# Fitting an antibody Fv to the loops of a virion-associated phage protein

This site on a virion-associated phage protein poses a problem of mixed chemistry. Its loops put acidic, basic and nonpolar side chains close together, so a group that suits one residue may sit badly beside the next. Nothing here has been measured in a binding experiment: the structures and outcomes are all computed predictions.

Target: MSAASNYTEDNVINALLRGIPFPLPNKTYISLHTADPGDTGAGEVKLTDWPGYVRRAAEGDAGAIGDGWAPPNDGVSTLLKQVLYPMMNGASAVTITHFGIWDAANGGNYLCGASLYSSRTLNPGDVFVFDVASLTVRML

Starting Fv: VH: QITLKESGPTLVKPTQTLTLTCTVSGFSVTKSDIHWIRQPPGKALEWLGVIDLGDYKTYNAAFMSRLTITKDNSKNQVVLTMNNMDPVDTATYYCARLGDSEDNEHYWGQGTLVTVSS VL: DIQMTQSPSSLSASVGDRVTITCKASQDVGDSLAWYQQKPGKAPKLLIYDASKRATGVPDRFSGSGYGTDFTFTISSLQPEDIATYFCQQLRSFPFTFGQGTKLEIK

In silico complex, binder last:
């Protein structure tokens, strides 16, 4: 089950009730988390644990907004492209429990997130990937 | 007991190449990340780069064109090489192991002052 | 790069005073922020990691708080041995960046 951020909730209210457009991301960046992101996107993987970690765009490097997620059906969208992260190059294992979605590769606004179906422990040298359809976003 | 110690020249002429060696004791460089950080006199610290346990390297873009970090696993050492030194590169240079989720302790070398002057 | 702006740049206080130093990040760094003490001629010493957690052996008078872009470092009751420069570091994004420092003196 996905949870929207405070930023997303306010923008939805503005768009629906106040005539203020929701700013469109140019891409949707997927973050990996070791704890529940909550309303703010907390718990993202730290570079001291995984120096090569970066957020990855669902649309891919060459894609544009709209390329990464299926048209919604009953408020649910699924990932359309494989999303591959750099090899885990930290010294110790990292356990990924949640994902987040942002409008930027660094900083930016946290949009929404959810727990993974099952947590994934990455040892040094492991590669993490989201396969096509492995992520589902539902706005409630 | 974990220690890091920087060694190398303390005086370098402009345009020359600086080579500093970080000698590590108490853990293996094959099992931890080593960072290089410098501090110009009276100024803020500047992060230069990191080399990880698998020799993956990340450099500060501001220094990337003249900076190389390598390891010598047999000597338990990490080597910083910086080309084309300039007087603005005068600083104390540190090697460090910055903490992570498994070990929150930070370990810094004592630092070595490198002066770049004609 | 994420810029870290500290305030104040210098501070003079009496023994027993409460001292507060702030650090502002130009971008969201979450809780990936450390506070250091540096005495002249010495390497930095870690006091606070993850914005609010004290490093091993650090006295209770040192504390940190904040999340995102605004961070506060506090010495609850200043001691004579606390004369040093204090600075923050973000560890969210490469390059890791440091505040300019706050020089703390005892009156």
């Amino acid at each position: 089950m996905s949870a929207a951020s405070n930023y997303t909730e306010d923008n939805v209210i503005n768009a629906l009730l106040r005539g203020i457009p929701f700013p469109l991301p140019n891409k949707t960046y997927i973050s990996l988390h070791t704890a529940d992101p909550g309303d703010t996107g907390a718990g993202e993987v730290k570079l001291t644990d995984w120096p090569g970690y970066v957020r990855r765009a669902a649309e891919g490097d060459a894609g544009a907004i709209g390329d990464g997620w299926a048209p919604p059906n009953d408020g649910v969208s699924t990932l359309l492209k494989q999303v591959l992260y750099p090899m885990m190059n930290g010294a110790s294992a990292v356990t990924i429990t949640h994902f987040g979605i942002w409008d930027a590769a660094n900083g930016g606004n946290y949009l929404c997130g959810a727990s993974l179906y099952s947590s994934r422990t990455l040892n040094p040298g492991d590669v993490f990937v989201f396969d096509v359809a492995s992520l589902t976003v539902r706005m409630l | 007991q974990i220690t890091l110690k920087e060694s190398g020249p303390t005086l370098v002429k402009p345009t020359q190449t600086l080579t500093l060696t970080c000698t590590v004791s108490g853990f293996s460089v094959t099992k931890s990340d080593i960072h290089w950080i410098r501090q110009p006199p009276g100024k803020a610290l500047e992060w230069l780069g990191v080399i990880d346990l698998g020799d993956y390297k990340t450099y500060n873009a501001a220094f990337m064109s003249r900076l190389t970090i390598t390891k010598d696993n047999s000597k338990n050492q990490v080597v910083l090489t910086m080309n084309n030194m300039d007087p603005v590169d005068t600083a104390t240079y540190y090697c460090a192991r910055l903490g992570d989720s498994e070990d929150n302790e930070h370990y810094w070398g004592q630092g070595t002052l490198v002066t770049v002057s004609s | 790069d994420i810029q870290m702006t500290q305030s104040p740049s210098s501070l003079s206080a009496s023994v027993g005073d409460r001292v507060t130093i702030t650090c502002k990040a130009s971008q969201d760094v979450g809780d990936s922020l450390a506070w250091y003490q540096q005495k002249p001629g010495k390497a930095p010493k870690l006091l606070i990691y993850d914005a609010s957690k004290r490093a091993t052996g650090v006295p209770d008078r040192f504390s940190g708080s904040g999340y995102g872009t605004d961070f506060t470092f506090t010495i609850s009751s200043l001691q004579p041995e606390d004369i040093a420069t204090y600075f923050c570091q973000q560890l969210r994004s490469f390059p890791f960046t440091f505040g300019q420092g706050t020089k703390l003196e005892i009156k």

Numbering is sequential along each chain, not by an antibody scheme, and binder residues are labelled heavy or light. Each round is compared with the parent, meaning the best design so far.

## The light chain loops and the middle of CDR-H3

Round 1 is light S32D, which is predicted to be helpful. The CDR-L1 serine hydrogen bonds to target K46, whereas aspartate lies against that lysine and forms a salt bridge, joining light D31 and D50 around its positive charge. Light R92 also gains a hydrogen bond to the backbone of target V45. This variant becomes the parent.

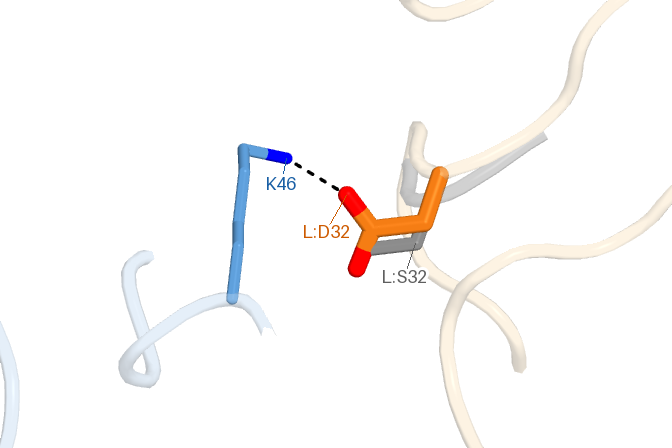
Light S32D beside target K46, with the old side chain in gray, the new one in orange and the target in blue. Throughout, dashed lines are the polar contacts of just the one model drawn; the description keeps to bonds found in a majority of the models.

In round 2, heavy S101D is predicted to be very harmful. This CDR-H3 serine hydrogen bonds to target D49 through both backbone and side chain, and the variant cannot be placed reliably on the target. Repulsion between neighbouring carboxylates is a likely cause.

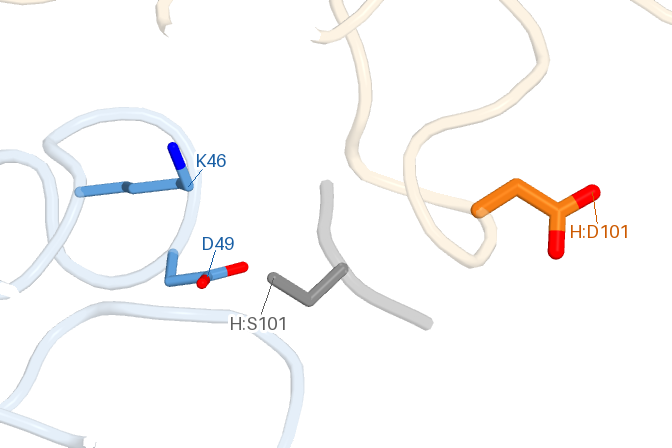
Heavy S101D laid onto the parent's pose, with target K46 and D49.

Round 3 tries light D32T + light L91I, and the prediction is strongly harmful. Threonine cannot keep the salt bridge to target K46, and isoleucine reshapes a CDR-L3 side chain that rests on target T48. No dependable complex emerges, and either mutation could be responsible.

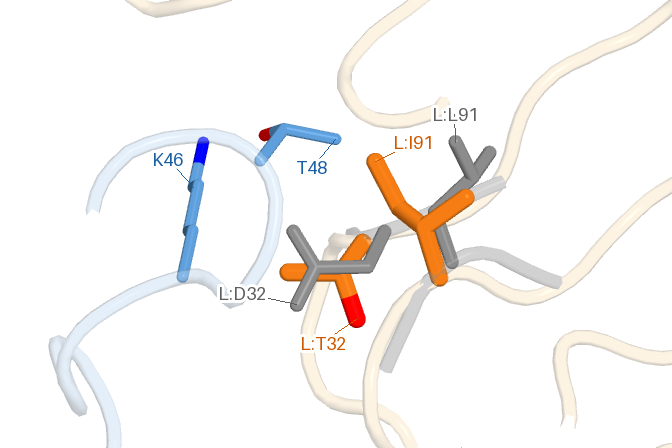
Light D32T + light L91I with target K46 and T48.

Light R92L, in round 4, is also predicted to do great harm. The CDR-L3 arginine lies along target E44, forms a salt bridge with it and hydrogen bonds to the backbone of target V45. Leucine can make neither polar interaction, which may be why its docking is uncertain.

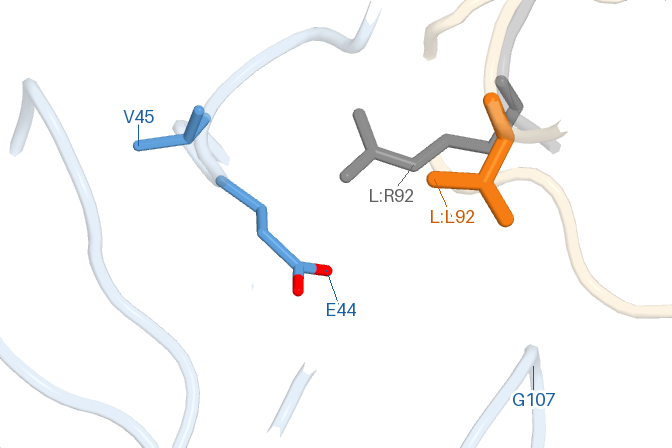
Light R92L with target E44, V45 and G107.

Round 5 combines heavy S101D + light D31N, a pair predicted to be very harmful, with no trustworthy pose. Asparagine lacks the charge that pairs light D31 with target K46. However, heavy S101D alone is already damaging beside target D49, so the cost of the light mutation is unknown.

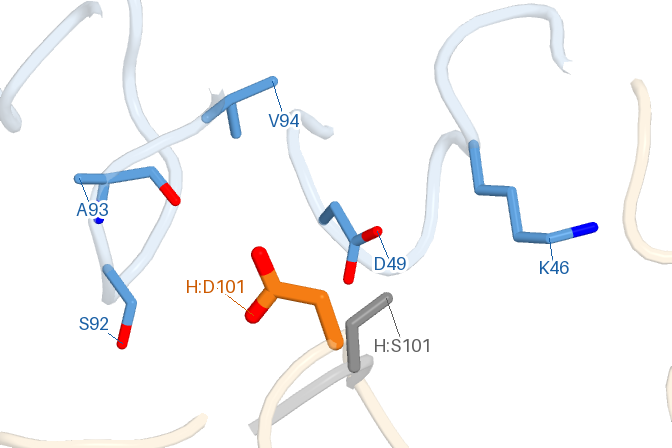
Heavy S101D with target K46, D49, S92, A93 and V94.

For light F94P in round 6, the predicted effect is severely harmful. The parent's CDR-L3 ring covers target L47 and P51, while the variant has no clear placement. Proline offers less nonpolar surface and restricts the backbone, and either could matter.

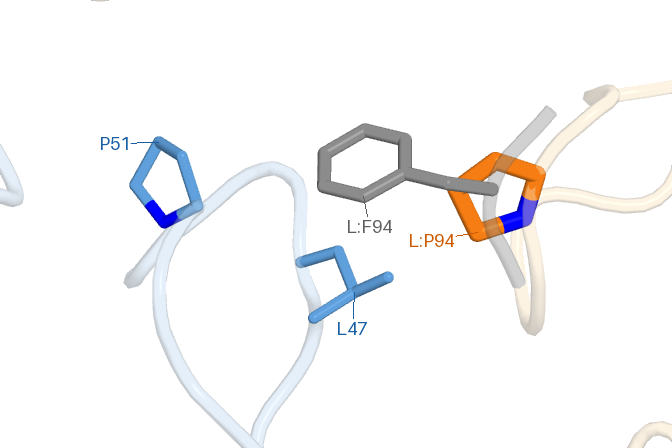
Light F94P with target L47 and P51.

## Along CDR-H3

Round 7, heavy E102N, is predicted to be helpful and gives the next parent. Glutamate and asparagine both rest against target S92, so the contacts do not explain the gain.

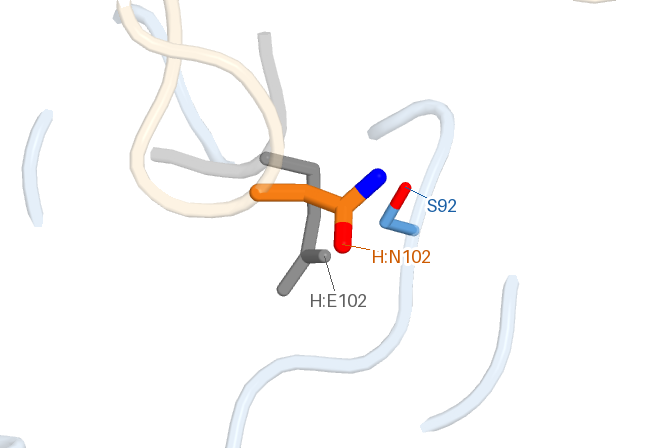
Heavy E102N beside target S92.

Heavy S101R follows in round 8 and is predicted to be highly harmful. A positive charge might seem a natural partner for target D49, yet the serine's hydrogen-bonded arrangement gives way to an unresolved pose. With both aspartate and arginine faring badly, this position probably prefers something small and neutral.

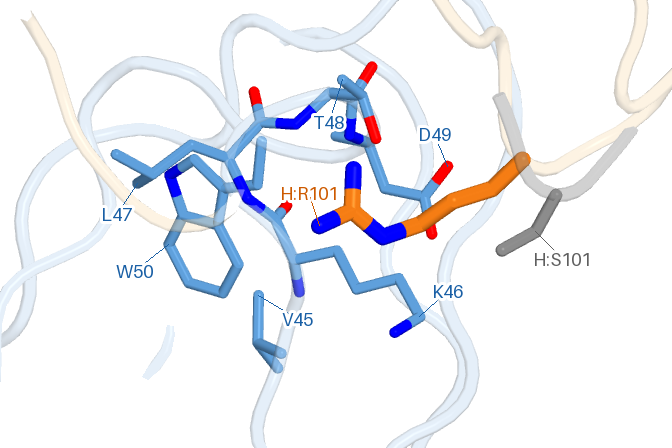
Heavy S101R laid onto the parent's pose, with target V45 through W50.

Round 9 brings heavy G99Y + heavy N102S + light D50T, together predicted to be harmful. The tyrosine only grazes target T48, as glycine does, and the serine hydrogen bonds to target S92. In CDR-L2, threonine gives up the salt bridge to target K46. That loss is a plausible cause, though it is not tested alone.

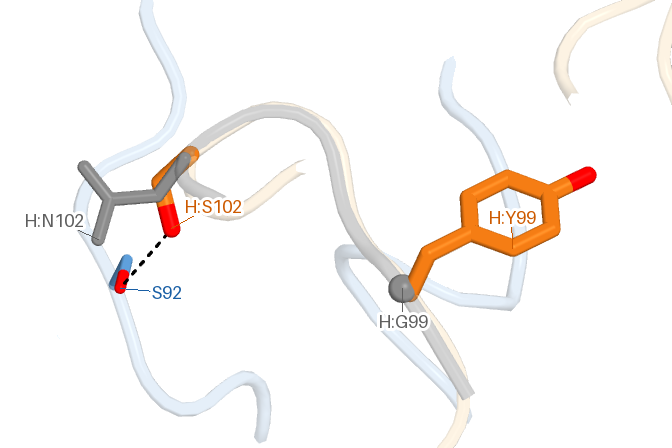
Heavy N102S + heavy G99Y with target S92.

In round 10, heavy S101D + heavy N102E + light F94Y comes out as harmful in the prediction. Heavy D101 loses the hydrogen bonds to target D49, heavy E102 leaves target S92, and heavy D100 comes off target T48. The tyrosine stays on target L47 and hydrogen bonds to the backbone of target P51. The setback is smaller than for heavy S101D alone, but the parents differ and the tyrosine's share cannot be separated.

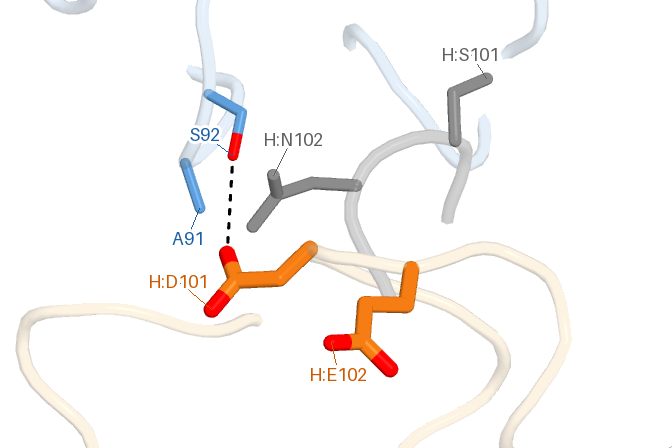
Heavy S101D + heavy N102E near target A91 and S92, with the parent laid onto the new pose.

## CDR-H1 and CDR-H2

Heavy S32M, in round 11, is predicted to be harmless, leaving the design about level. The CDR-H1 serine only brushes target A91, and methionine finds no lasting partner. Light R92 loses its hydrogen bond to target V45 at no evident cost. The parent is kept.

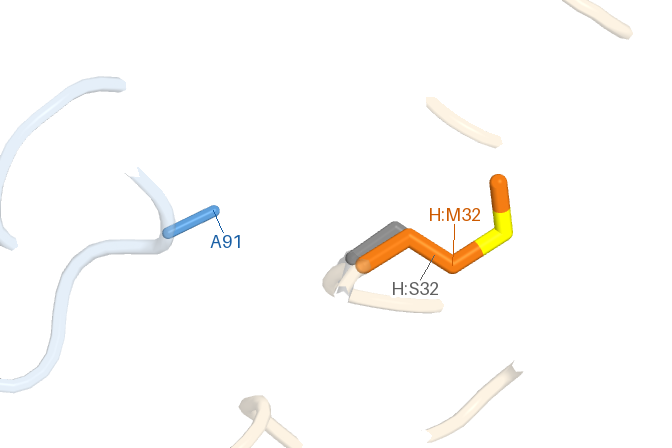
Heavy S32M near target A91.

Round 12 makes heavy L53V + heavy G54L + heavy N102E, predicted to be very helpful. In CDR-H2, valine keeps the contact with target A91, and the new leucine settles against target M87 and N89, where glycine has no stable contact. The restored glutamate still rests on target S92. All three mutations carry forward, although light L91 slips off target T48.

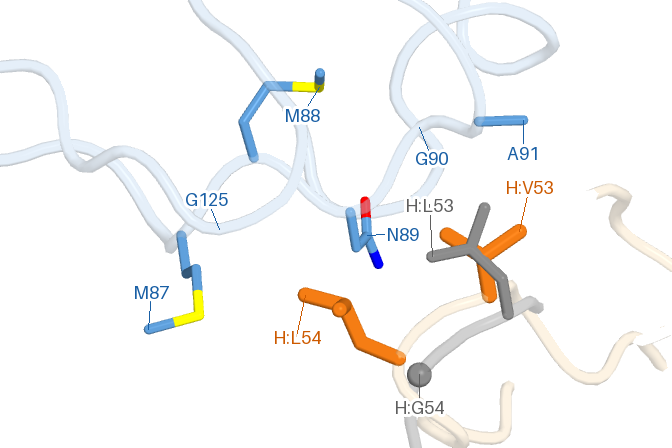
Heavy L53V + heavy G54L with target M87 through A91 and G125.

Round 13 is the reversion heavy L54G, and its predicted effect is very harmful. The contacts with target M87 and N89 disappear. This isolates the leucine as a major contributor, probably because it buries nonpolar surface against the methionine.

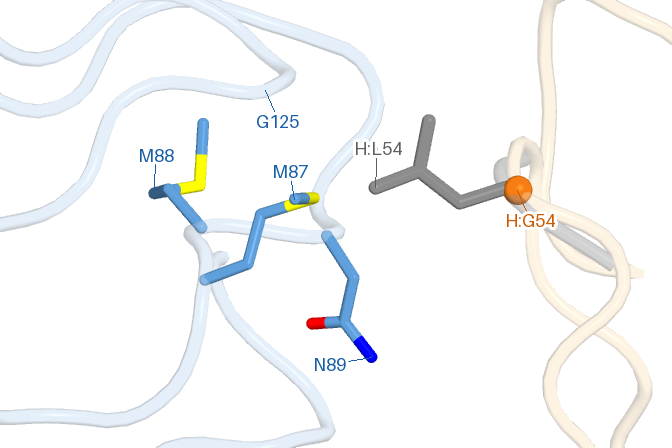
Heavy L54G with target M87, M88, N89 and G125.

## Both chains around target T48

In round 14, heavy G99N + light R92V + light F96V is predicted to be strongly harmful, and no reliable complex results. The glycine only skims target T48, but light R92 pairs with target E44 and light F96 covers target L47 and T48. Valine has neither the arginine's charge nor the ring's reach. Given round 4, losing the arginine could be enough by itself.

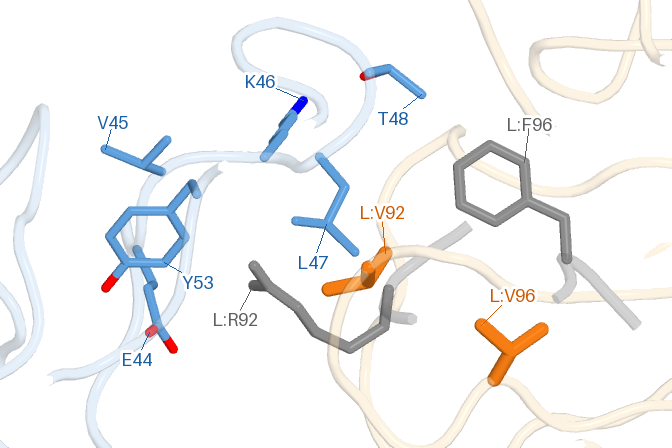
Light R92V + light F96V with target E44 through T48 and Y53.

Heavy D33E + heavy S101D make up round 15, with a very harmful predicted result. The longer CDR-H1 acid still makes only glancing contacts. Heavy D101 keeps the backbone hydrogen bond to target D49 but presses its own negative charge against that residue, supporting the repulsion argument. Heavy D100 trades packing on target T48 for a hydrogen bond to target S92, from which heavy E102 withdraws.

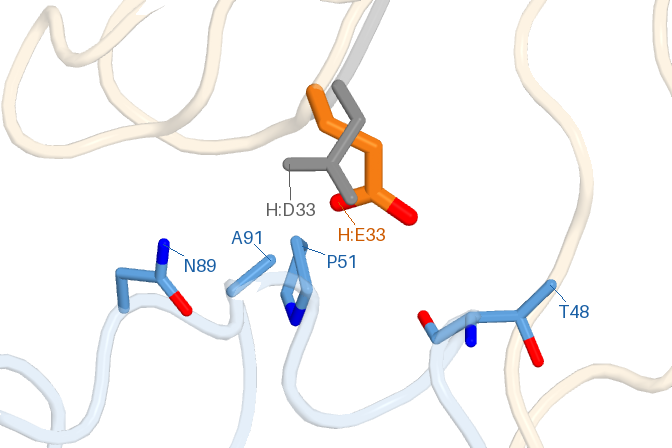
Heavy D33E with target T48, P51, N89 and A91.

Round 16 pairs heavy D33V + heavy N104K, which is predicted to be helpful and is kept. Valine sits against target P51, a nonpolar ring that aspartate scarcely reaches, and heavy V53 gains contact with target N89 and G90. Heavy S101 loses its side-chain hydrogen bond to target D49 and gains one to the backbone of target A93, while heavy D100 moves away from target T48 and the like charge of target D49. Neither residue at heavy 104 holds a target contact, but lysine could influence CDR-H3 indirectly, so the credit stays with the pair.

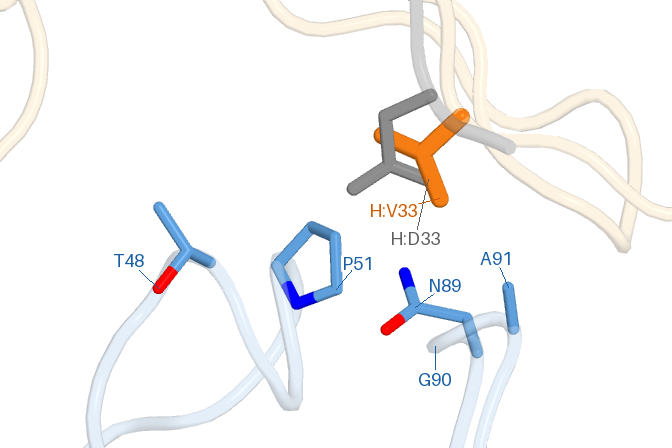
Heavy D33V with target T48, P51, N89, G90 and A91.

## The whole interface

The round 16 variant is the best overall, with a confidently modelled interface and a predicted standing far above the start. It carries heavy D33V + heavy L53V + heavy G54L + heavy N104K + light S32D.

Final Fv: VH: QITLKESGPTLVKPTQTLTLTCTVSGFSVTKSVIHWIRQPPGKALEWLGVIDVLDYKTYNAAFMSRLTITKDNSKNQVVLTMNNMDPVDTATYYCARLGDSEDKEHYWGQGTLVTVSS VL: DIQMTQSPSSLSASVGDRVTITCKASQDVGDDLAWYQQKPGKAPKLLIYDASKRATGVPDRFSGSGYGTDFTFTISSLQPEDIATYFCQQLRSFPFTFGQGTKLEIK

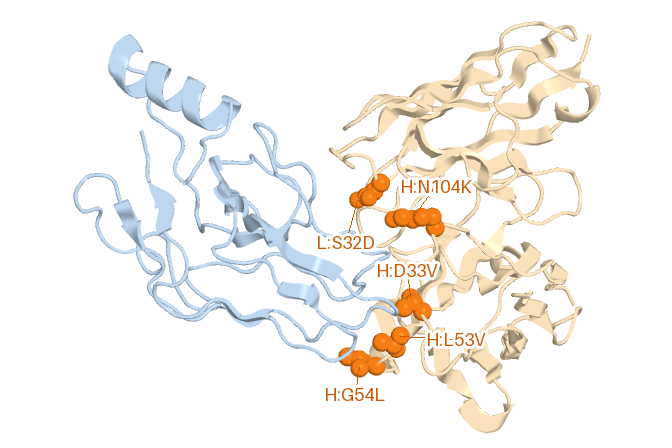
The final complex, with the target in pale blue, the binder in pale orange and the side chains that differ from the start as orange spheres.

On the light chain, the predictions favor matched charges: aspartates at light 31, 32 and 50 around target K46, and arginine at light 92 for target E44, even with target R55 nearby. They also favor aromatic rings at light 94 and 96 over target L47, T48 and P51. The evidence is firmest for light 32, 92 and 94, which are each changed alone.

On the heavy chain, they favor a leucine-like side chain at heavy 54 against target M87 and N89, and a small, neutral hydrogen-bonding residue at heavy 101 beside target D49. Valines at heavy 33 and 53 fit well, though neither is tested alone, and heavy D52 supplies a hydrogen bond to target N89. The changes to avoid, on these predictions, are placing either charge at heavy 101, removing the partners of target K46 and E44, and cutting back the side chains that cover the nonpolar patches.